Nanobody variants against a bacterial JAB domain-containing protein

Target, a bacterial JAB domain-containing protein: MSHWPEHILDEVGRHLEAAYPFEGCGVILRAEGSGALRIRPLRNAADNPRVAYAFAPEEWLAVCMDADVRSERVVCVFHSHVDAPATFSREDLLRAAPEGHPLLPDVSYLIGSVHRGCVHYVSEYEWLEGNFVLRTG

Starting nanobody, numbered sequentially along the chain: QGQLVESGGGLVQPGGSLRLSCADAGDLFPLSYMAWYRQAPGKERELVARISFMGSTEYADFVKGRFTISRDNAKSTLYLQMNSLKPEDTAMYYCARFLYFTPDNSYWGQGTRVTVSA

The two are predicted to dock like this:
């Protein structure tokens, strides 16, 4: 089970379901002072959004600048797999760690398996000792 | 399109300093995660330092405070200040540009040679 509050997972799930049959994506942010969580959905800019996600560079800059102004940190990047298991794929690895070095070493990756427009389950991965590993507990 | 051009390499004695520059002719520099890599003859390419578009930095362990990566977004230029150079720093130094969460638009420069010899 994820350690995220139910309302955060519900909100993520709604976005991922609304994106079907394309991969949905976005981030979870945490306020540095209060620890309050919010999600920020992002448009999937991948050339083939049924099987991959990507962010437009300008939109990612906007996410990071807005987080800085709000004193928030990105703590999780989420996306969906459409009619497929929520396992960390080679495409997910290329997005997260080009050349084997994670772009965001301190954030986790939450994947929702969306089957026929419904979220079936989520899996969460983190960078640990040179690999993305499934987070348990 | 992006083109990355490194400069500032050369021959220097141990203990000396060099400042490498990498100019980006394209318009993606302010959006980019930038890095310096190096490759010595017969060895694998290795990360030296990297800097996010917001200025957060990371260094390889072998740097041990001797090098400083920086960027000037107004000039679309990445820098590597190298101090206390050692013979084992001899290598071809490459500038690399990566975009966040896209496999496209990753570019590498041609490299600039650094030779540290007594």
């Amino acid at each position: 089970m994820s350690h995220w509050p139910e309302h955060i997972l519900d909100e993520v799930g709604r976005h991922l379901e609304a994106a079907y049959p394309f991969e949905g994506c976005g981030v979870i942010l945490r306020a540095e002072g209060s620890g309050a969580l919010r999600i920020r959905p992002l448009r999937n800019a991948a050339d083939n959004p049924r099987v991959a996600y990507a962010f437009a560079p300008e939109e990612w800059l906007a996410v990071c600048m807005d987080a800085d102004v709000r004193s928030e940190r990105v703590v999780c990047v989420f996306h969906s797999h459409v009619d497929a298991p929520a396992t960390f794929s080679r495409e997910d690895l290329l997005r997260a760690a080009p050349e084997g070095h994670p772009l965001l070493p301190d954030v986790s990756y939450l994947i929702g398996s969306v089957h026929r427009g419904c979220v079936h389950y989520v899996s969460e991965y983190e960078w640990l000792e040179g690999n993305f590993v499934l987070r348990t507990g | 399109q992006g083109q990355l051009v490194e400069s500032g390499g050369g021959l220097v004695q141990p203990g000396g300093s060099l400042r490498l520059s990498c100019a980006d002719a394209g318009d993606l520099f302010p959006l980019s995660y930038m890095a310096w890599y190096r490759q010595a003859p017969g060895k694998e390419r290795e990360l030296v330092a990297r800097i996010s578009f917001m200025g957060s930095t990371e260094y390889a362990d072998f740097v041990k405070g001797r090098f400083t990566i920086s960027r000037d977004n107004a000039k679309s230029t990445l820098y590597l200040q190298m101090n206390s150079l050692k013979p084992e720093d001899t290598a071809m130094y490459y500038c690399a540009r990566f975009l966040y969460f896209t496999p496209d638009n990753s570019y590498w420069g041609q490299g600039t040679r650094v030779t540290v010899s007594a």

All structures and outcomes here come from a model that predicts structure, and none has been tested experimentally.

Mutant 1. F101W+P103Y, both in CDR3, is expected to hurt greatly. In the starting binder, Phe101 lies against target Tyr53, Phe55, Trp60, Arg95, Leu104 and Tyr109 and shares a backbone hydrogen bond with Phe55, while binder Pro103 only grazes target Arg95. The mutant cannot be placed reliably. Two larger rings may crowd the site, but their effects cannot be separated. The starting sequence remains the working design.

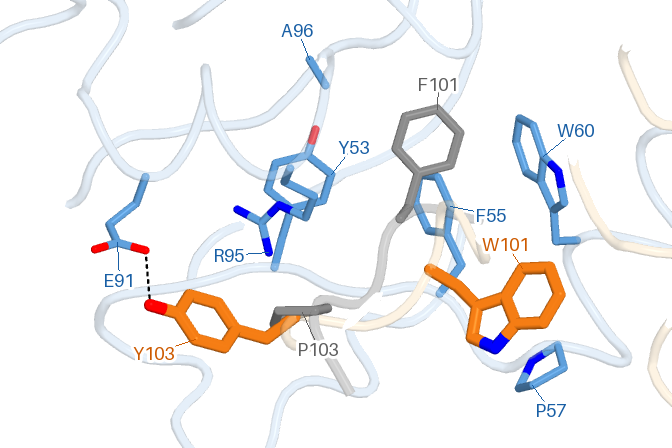
F101W+P103Y, with old side chains in gray, new ones in orange, and target residues including Tyr53, Phe55, Trp60 and Arg95 in blue. Throughout, dashed lines are the polar contacts of just the one model drawn; the text follows the consensus of the predictions, so the two can differ.

Mutant 2. M54Y+P103K is also expected to hurt badly. In CDR2, binder Met54 rests on target Met65 and Asp68, whereas tyrosine contacts target Cys64 and hydrogen-bonds to its backbone and to Asp68. Binder Lys103 forms a salt bridge with target Asp47. These polar contacts may not repay the cost of shedding water and losing the Met65 contact. Neither change is kept.

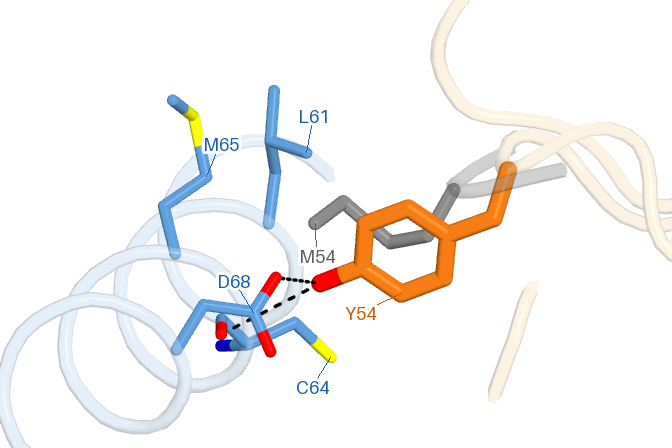
M54Y beside target Leu61, Cys64, Met65 and Asp68.

Mutant 3. With F98D+F101L, the expectation is that the changes hurt severely. Binder Phe98 normally sits against target Pro98 and Glu99, so this pair removes two contacting aromatic rings from CDR3. Aspartate could be repelled by Glu99, and leucine could underfill the site of binder Phe101, but there is no dependable pose to support either idea. The working design stands.

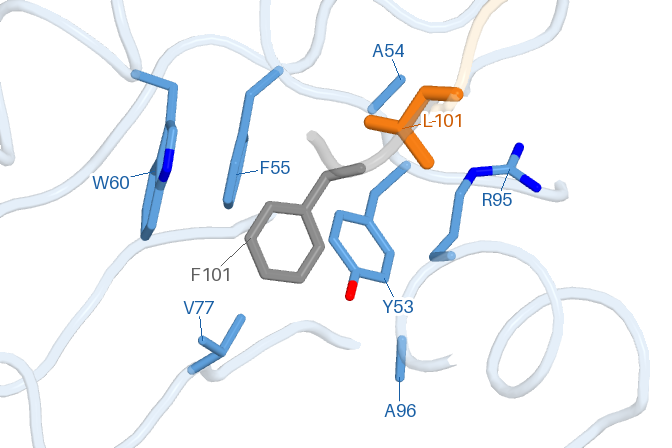
F101L laid onto the earlier design's pose, among target residues including Tyr53, Phe55, Trp60 and Val77.

Mutant 4. Y33L+T102W is expected to help. In CDR1, binder Leu33 touches target Leu103, as the tyrosine does. Binder Thr102 only brushes target Arg95, but tryptophan spreads across target Ala54, Phe55, Ala56 and Pro57. Binder Phe98 and Tyr100 gain target Leu103 and Leu104 respectively, while binder Phe101 loses Arg95. The broad indole surface is a plausible source of the benefit, though neither change is tested alone. Both enter the working design.

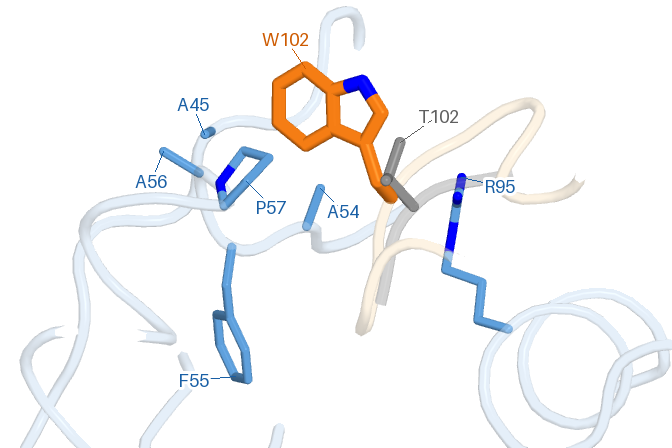
T102W with target Ala54, Phe55, Ala56, Pro57 and Arg95.

Mutant 5. Y100F, in CDR3, is expected to hurt. Either ring contacts target Trp60, Leu103 and Leu104, and the only contact lost is elsewhere, between binder Phe98 and target Glu99. The tyrosine hydroxyl appears to matter, although the local contacts do not show why. The working design keeps Tyr100.

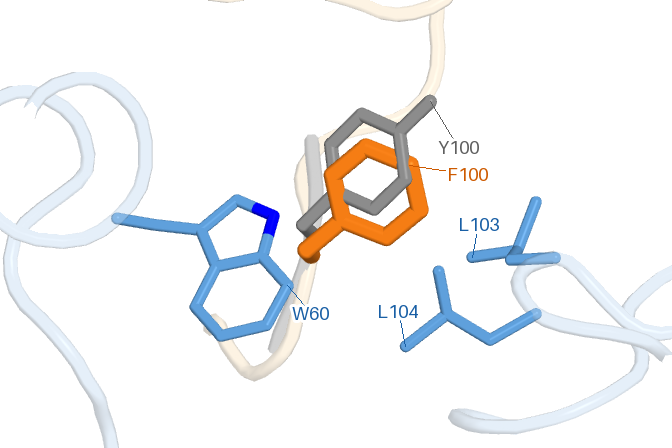
Y100F next to target Trp60, Leu103 and Leu104.

Mutant 6. Together, L31H+F53W are expected to hurt a great deal. Binder Leu31, in CDR1, meets Pro57, Glu58 and Leu61 on a target helix, and histidine loses Glu58. In CDR2, binder Phe53 meets target Trp60, Leu61 and Cys64, and tryptophan trades Trp60 for Met65. Binder Phe98 again loses target Glu99. A more polar residue and a bulkier one may both fit this helix poorly, and the pair is dropped.

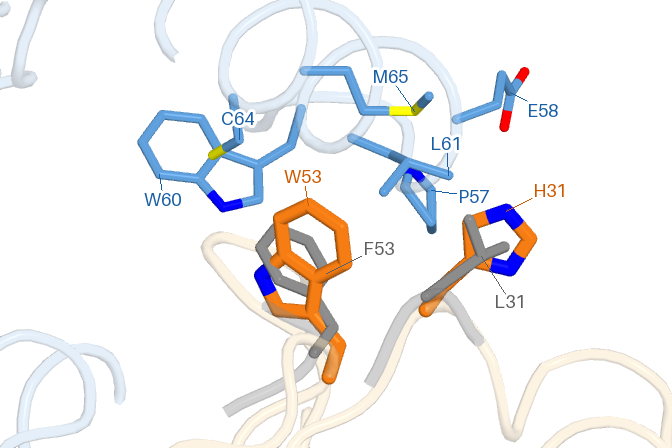
L31H+F53W along target Pro57, Glu58, Trp60, Leu61, Cys64 and Met65.

Mutant 7. On its own, L31I is expected to hurt. Isoleucine keeps target Pro57 and Leu61 but loses Glu58, and binder Leu99 also comes away from Pro57. Leucine and isoleucine have the same size and similar hydrophobicity, so shape is the likely issue: branching closer to the backbone may cover the helix less well. Binder Leu31 stays.

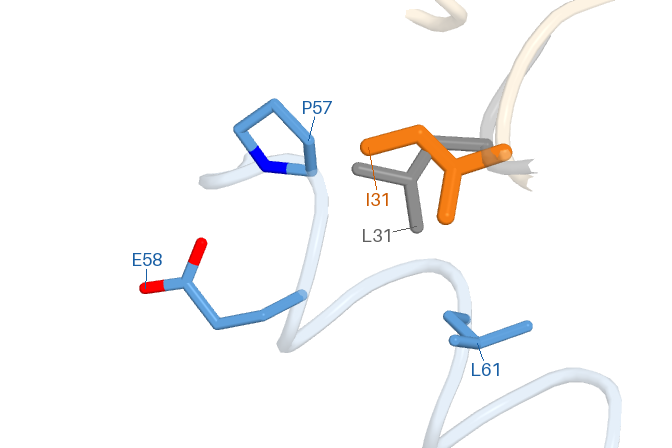
L31I with target Pro57, Glu58 and Leu61.

Mutant 8. R50Y+Y100F is expected to hurt substantially. Binder Arg50, in CDR2, hydrogen-bonds to the backbone of target Pro102, while tyrosine instead leans on target Pro105. Binder Phe100 retains the three partners of Tyr100. Because Y100F alone is less damaging on the same working design, R50Y appears to add a cost, probably through the lost hydrogen bond. Both changes are set aside.

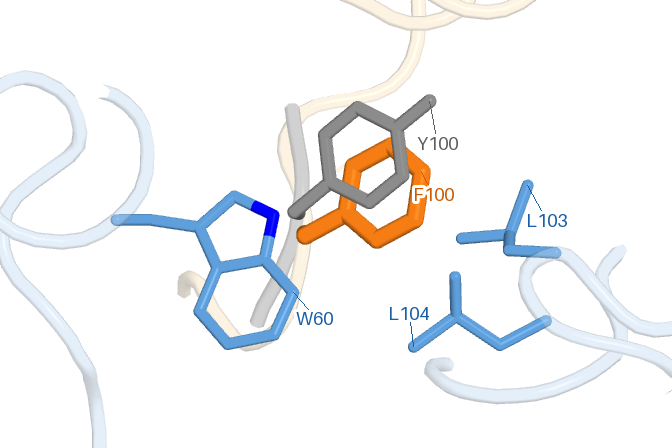
The Y100F change of this pair, with target Trp60, Leu103 and Leu104.

Mutant 9. For L31H+N105I, the prediction is that the pair hurts heavily. It replaces binder Leu31 at the target helix and binder Asn105, a CDR3 residue that contacts target Pro98. No trustworthy arrangement of the complex emerges, so contacts cannot explain the result, although it agrees with the earlier replacements of Leu31. The working design is unchanged.

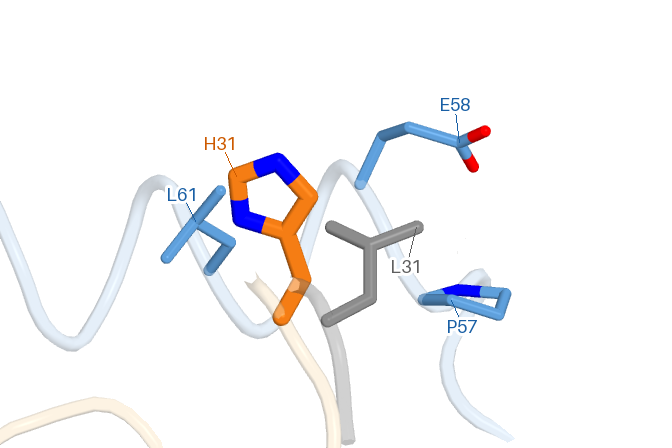
L31H laid onto the earlier design's pose, near target Pro57, Glu58 and Leu61.

Mutant 10. S106V, in CDR3, is expected to help. Binder Ser106 has no consistent contact with the target, and valine only skims target Glu99. Meanwhile, binder Phe101 regains target Arg95 and loses Val77. These small shifts do not clearly explain the benefit; valine might instead favor a useful loop conformation. The working design takes Val106.

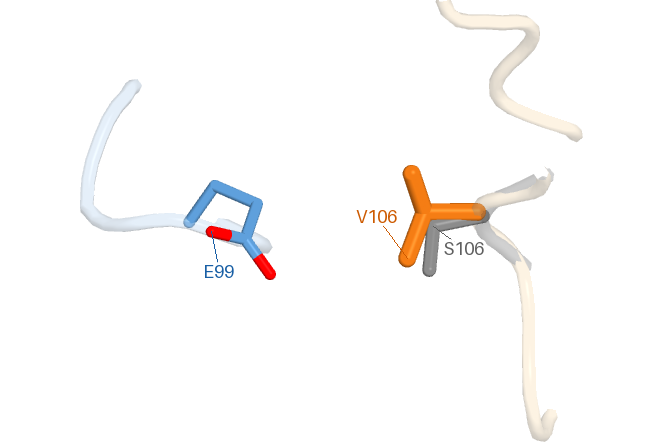
S106V beside target Glu99.

Mutant 11. L31T+F98W is expected to hurt sharply. Like histidine and isoleucine, threonine at binder position 31 loses target Glu58. Binder Trp98 holds target Pro98 and Leu103 but gives up Glu99. Other CDR3 contacts shift too: binder Leu99 loses target Pro57, and binder Phe101 and Pro103 lose target Arg95, although Phe101 gains Val77. The larger ring may displace the loop, but either change could contribute. Neither is retained.

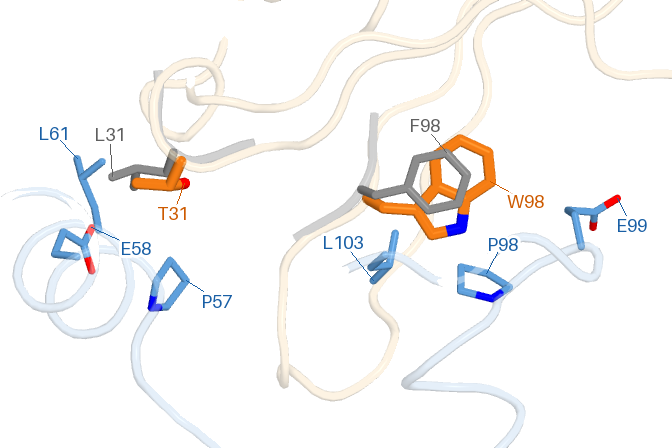
L31T+F98W with target Pro57, Glu58, Leu61, Pro98, Glu99 and Leu103.

Mutant 12. The single change V106R is expected to hurt. Where valine hardly reaches the target, arginine contacts target Pro98 and forms a salt bridge with Glu99. However, binder Asn105 loses Pro98, and binder Phe101 swaps target Arg95 for Val77. The charge pair may be worth too little to offset these rearrangements and the cost of ordering a flexible side chain. Binder Val106 remains.

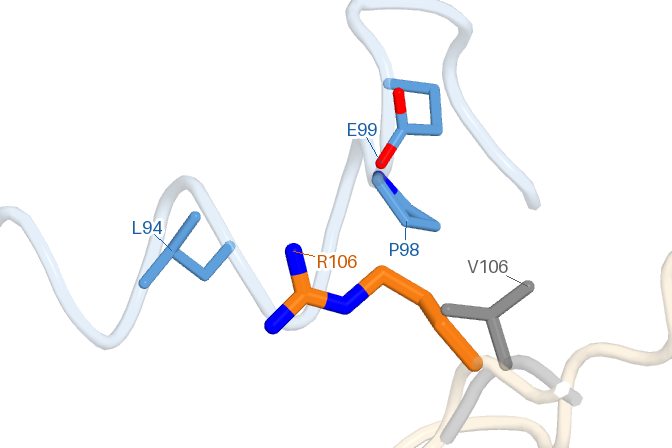
V106R near target Leu94, Pro98 and Glu99.

Mutant 13. Combining R50K+F101E is expected to hurt severely. The model finds no reliable placement for this mutant. Glutamate would put a charge into the largely aromatic and hydrophobic site of binder Phe101, and the shorter lysine might miss the hydrogen bond from binder Arg50 to target Pro102. Both explanations are inferences, and the working design stays as it is.

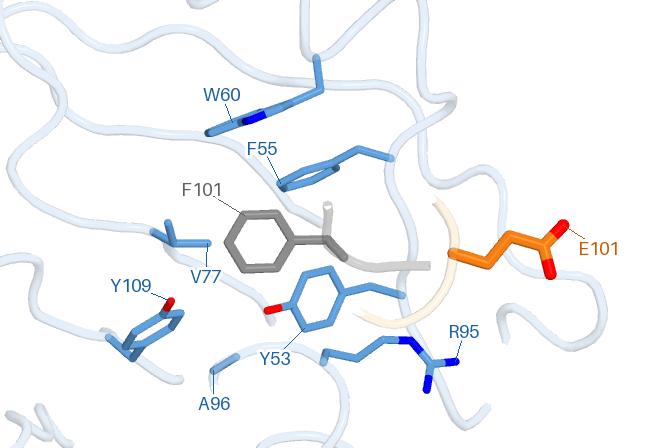
F101E laid onto the earlier design's pose, among target residues including Tyr53, Phe55, Trp60, Arg95 and Tyr109.

Mutant 14. L31I+P103R is expected to hurt greatly. Binder Ile31 again lacks target Glu58. Binder Pro103, which now rests against target Arg95, becomes an arginine that forms a salt bridge with target Asp47. Binder Met54 loses target Cys64 and Met65, and binder Phe101 loses target Tyr53. As with lysine in mutant 2, reaching Asp47 does not rescue the pair, perhaps because proline is useful for shaping CDR3. Neither change carries forward.

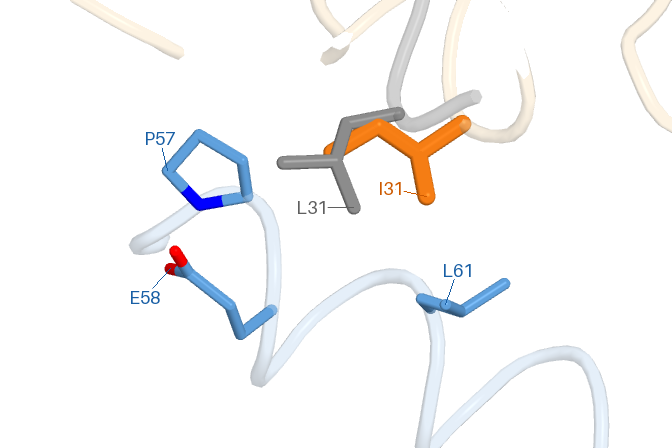
The L31I change of this pair, beside target Pro57, Glu58 and Leu61.

Mutant 15. With F53L+F101Y, the changes are expected to help. Binder Leu53 keeps target Leu61 and Cys64 but loses Trp60. Binder Tyr101 preserves every contact of the phenylalanine, including the backbone hydrogen bond with target Phe55, and adds target Val77, Ala96 and Leu103, plus a hydrogen bond to Tyr109. Fuller packing and a partner for the hydroxyl could explain the gain, although F101Y is not tested separately. Both changes join the working design.

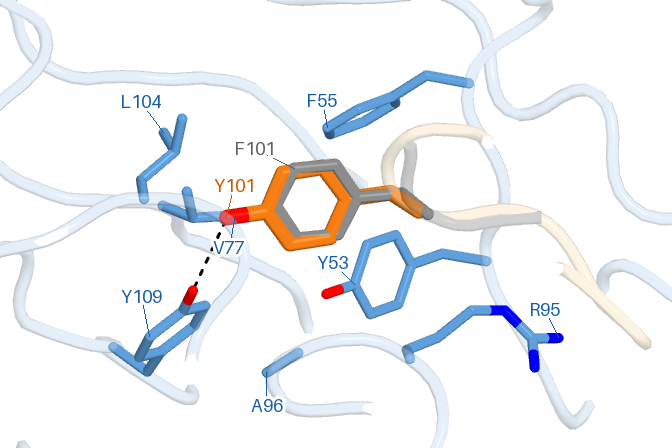
F101Y among target Tyr53, Phe55, Val77, Arg95, Ala96, Leu104 and Tyr109.

Mutant 16. L31I+Y101H is expected to hurt badly. Binder Ile31 once more loses target Glu58. Binder His101 keeps the backbone bond with target Phe55 but loses Trp60, Val77, Arg95, Ala96 and Leu103, along with the hydrogen bond to Tyr109. Binder Leu33 and Phe98 pick up target Leu103, apparently without making up for the losses. The smaller, more polar ring probably underfills the site, and the pair is discarded.

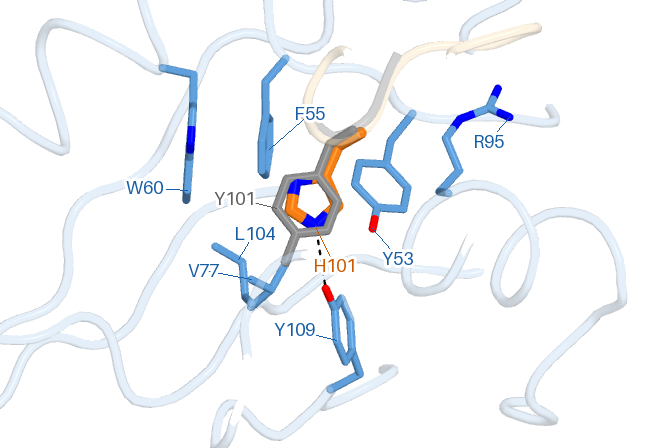
Y101H among target residues including Tyr53, Phe55, Trp60, Val77 and Tyr109.

Mutant 17. The expectation for F98Y+Y101V is that it hurts a great deal. The mutant has no dependable pose, so its contacts are unknown. Valine is probably too small to replace the extensive packing of binder Tyr101, while the effect of adding a hydroxyl near target Pro98 and Glu99 cannot be separated out. The working design keeps Phe98 and Tyr101.

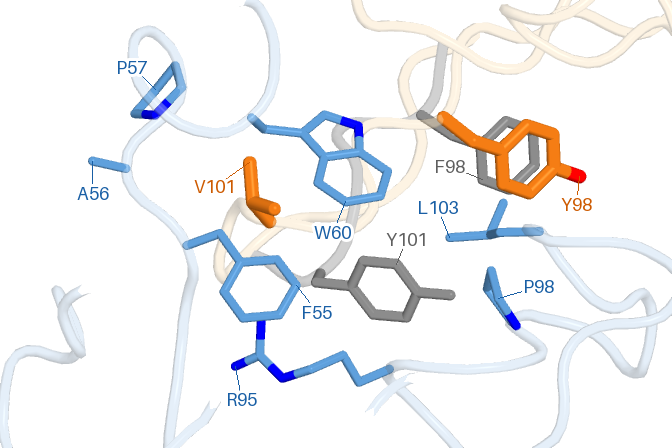
F98Y+Y101V with target residues including Phe55, Trp60, Arg95, Pro98 and Leu103.

The best design overall is mutant 15, which carries Y33L+F53L+F101Y+T102W+S106V relative to the start. Together these changes are expected to help greatly, and the interface is predicted with confidence.

Final sequence: QGQLVESGGGLVQPGGSLRLSCADAGDLFPLSLMAWYRQAPGKERELVARISLMGSTEYADFVKGRFTISRDNAKSTLYLQMNSLKPEDTAMYYCARFLYYWPDNVYWGQGTRVTVSA

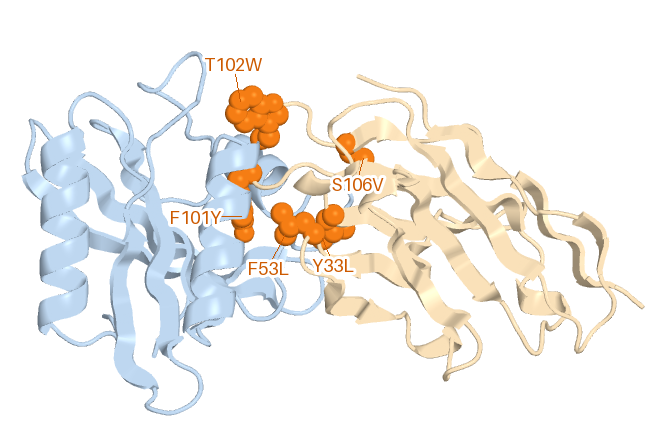
The whole final complex, with the target in pale blue, the binder in pale orange, and side chains that differ from the start as orange spheres.

The predictions favor a binder whose interface centers on an aromatic CDR3. Binder position 101 reaches furthest across the target, and tyrosine suits it, filling the site around target Tyr53, Phe55 and Trp60 while hydrogen-bonding to Phe55 and Tyr109. Around it, binder Trp102 covers target Ala54 through Pro57, binder Tyr100 meets target Trp60, Leu103 and Leu104, and binder Phe98 lies on target Pro98 and Glu99. Single changes support tyrosine over phenylalanine at binder position 100, and valine over serine or arginine at 106.

Outside CDR3, the predictions favor moderately sized hydrophobic side chains along the target helix from Pro57 to Asp68: binder Leu31, Leu53 and Met54. They also favor keeping binder Arg50 as a hydrogen-bond donor to the backbone of target Pro102. In the binder framework, Tyr37 and Leu47 meet target His101 and Trp108 meets target Glu99, though these positions are not varied.

The changes to avoid are replacing binder Leu31, even with isoleucine, and putting a small, charged or oversized residue at binder position 101. New salt bridges from binder positions 103 and 106 also appear only in mutants expected to fare worse. Much of this evidence comes from paired changes, so it supports the combinations more firmly than any one residue, but overall the predictions favor close-fitting aromatic and aliphatic surfaces over added charge.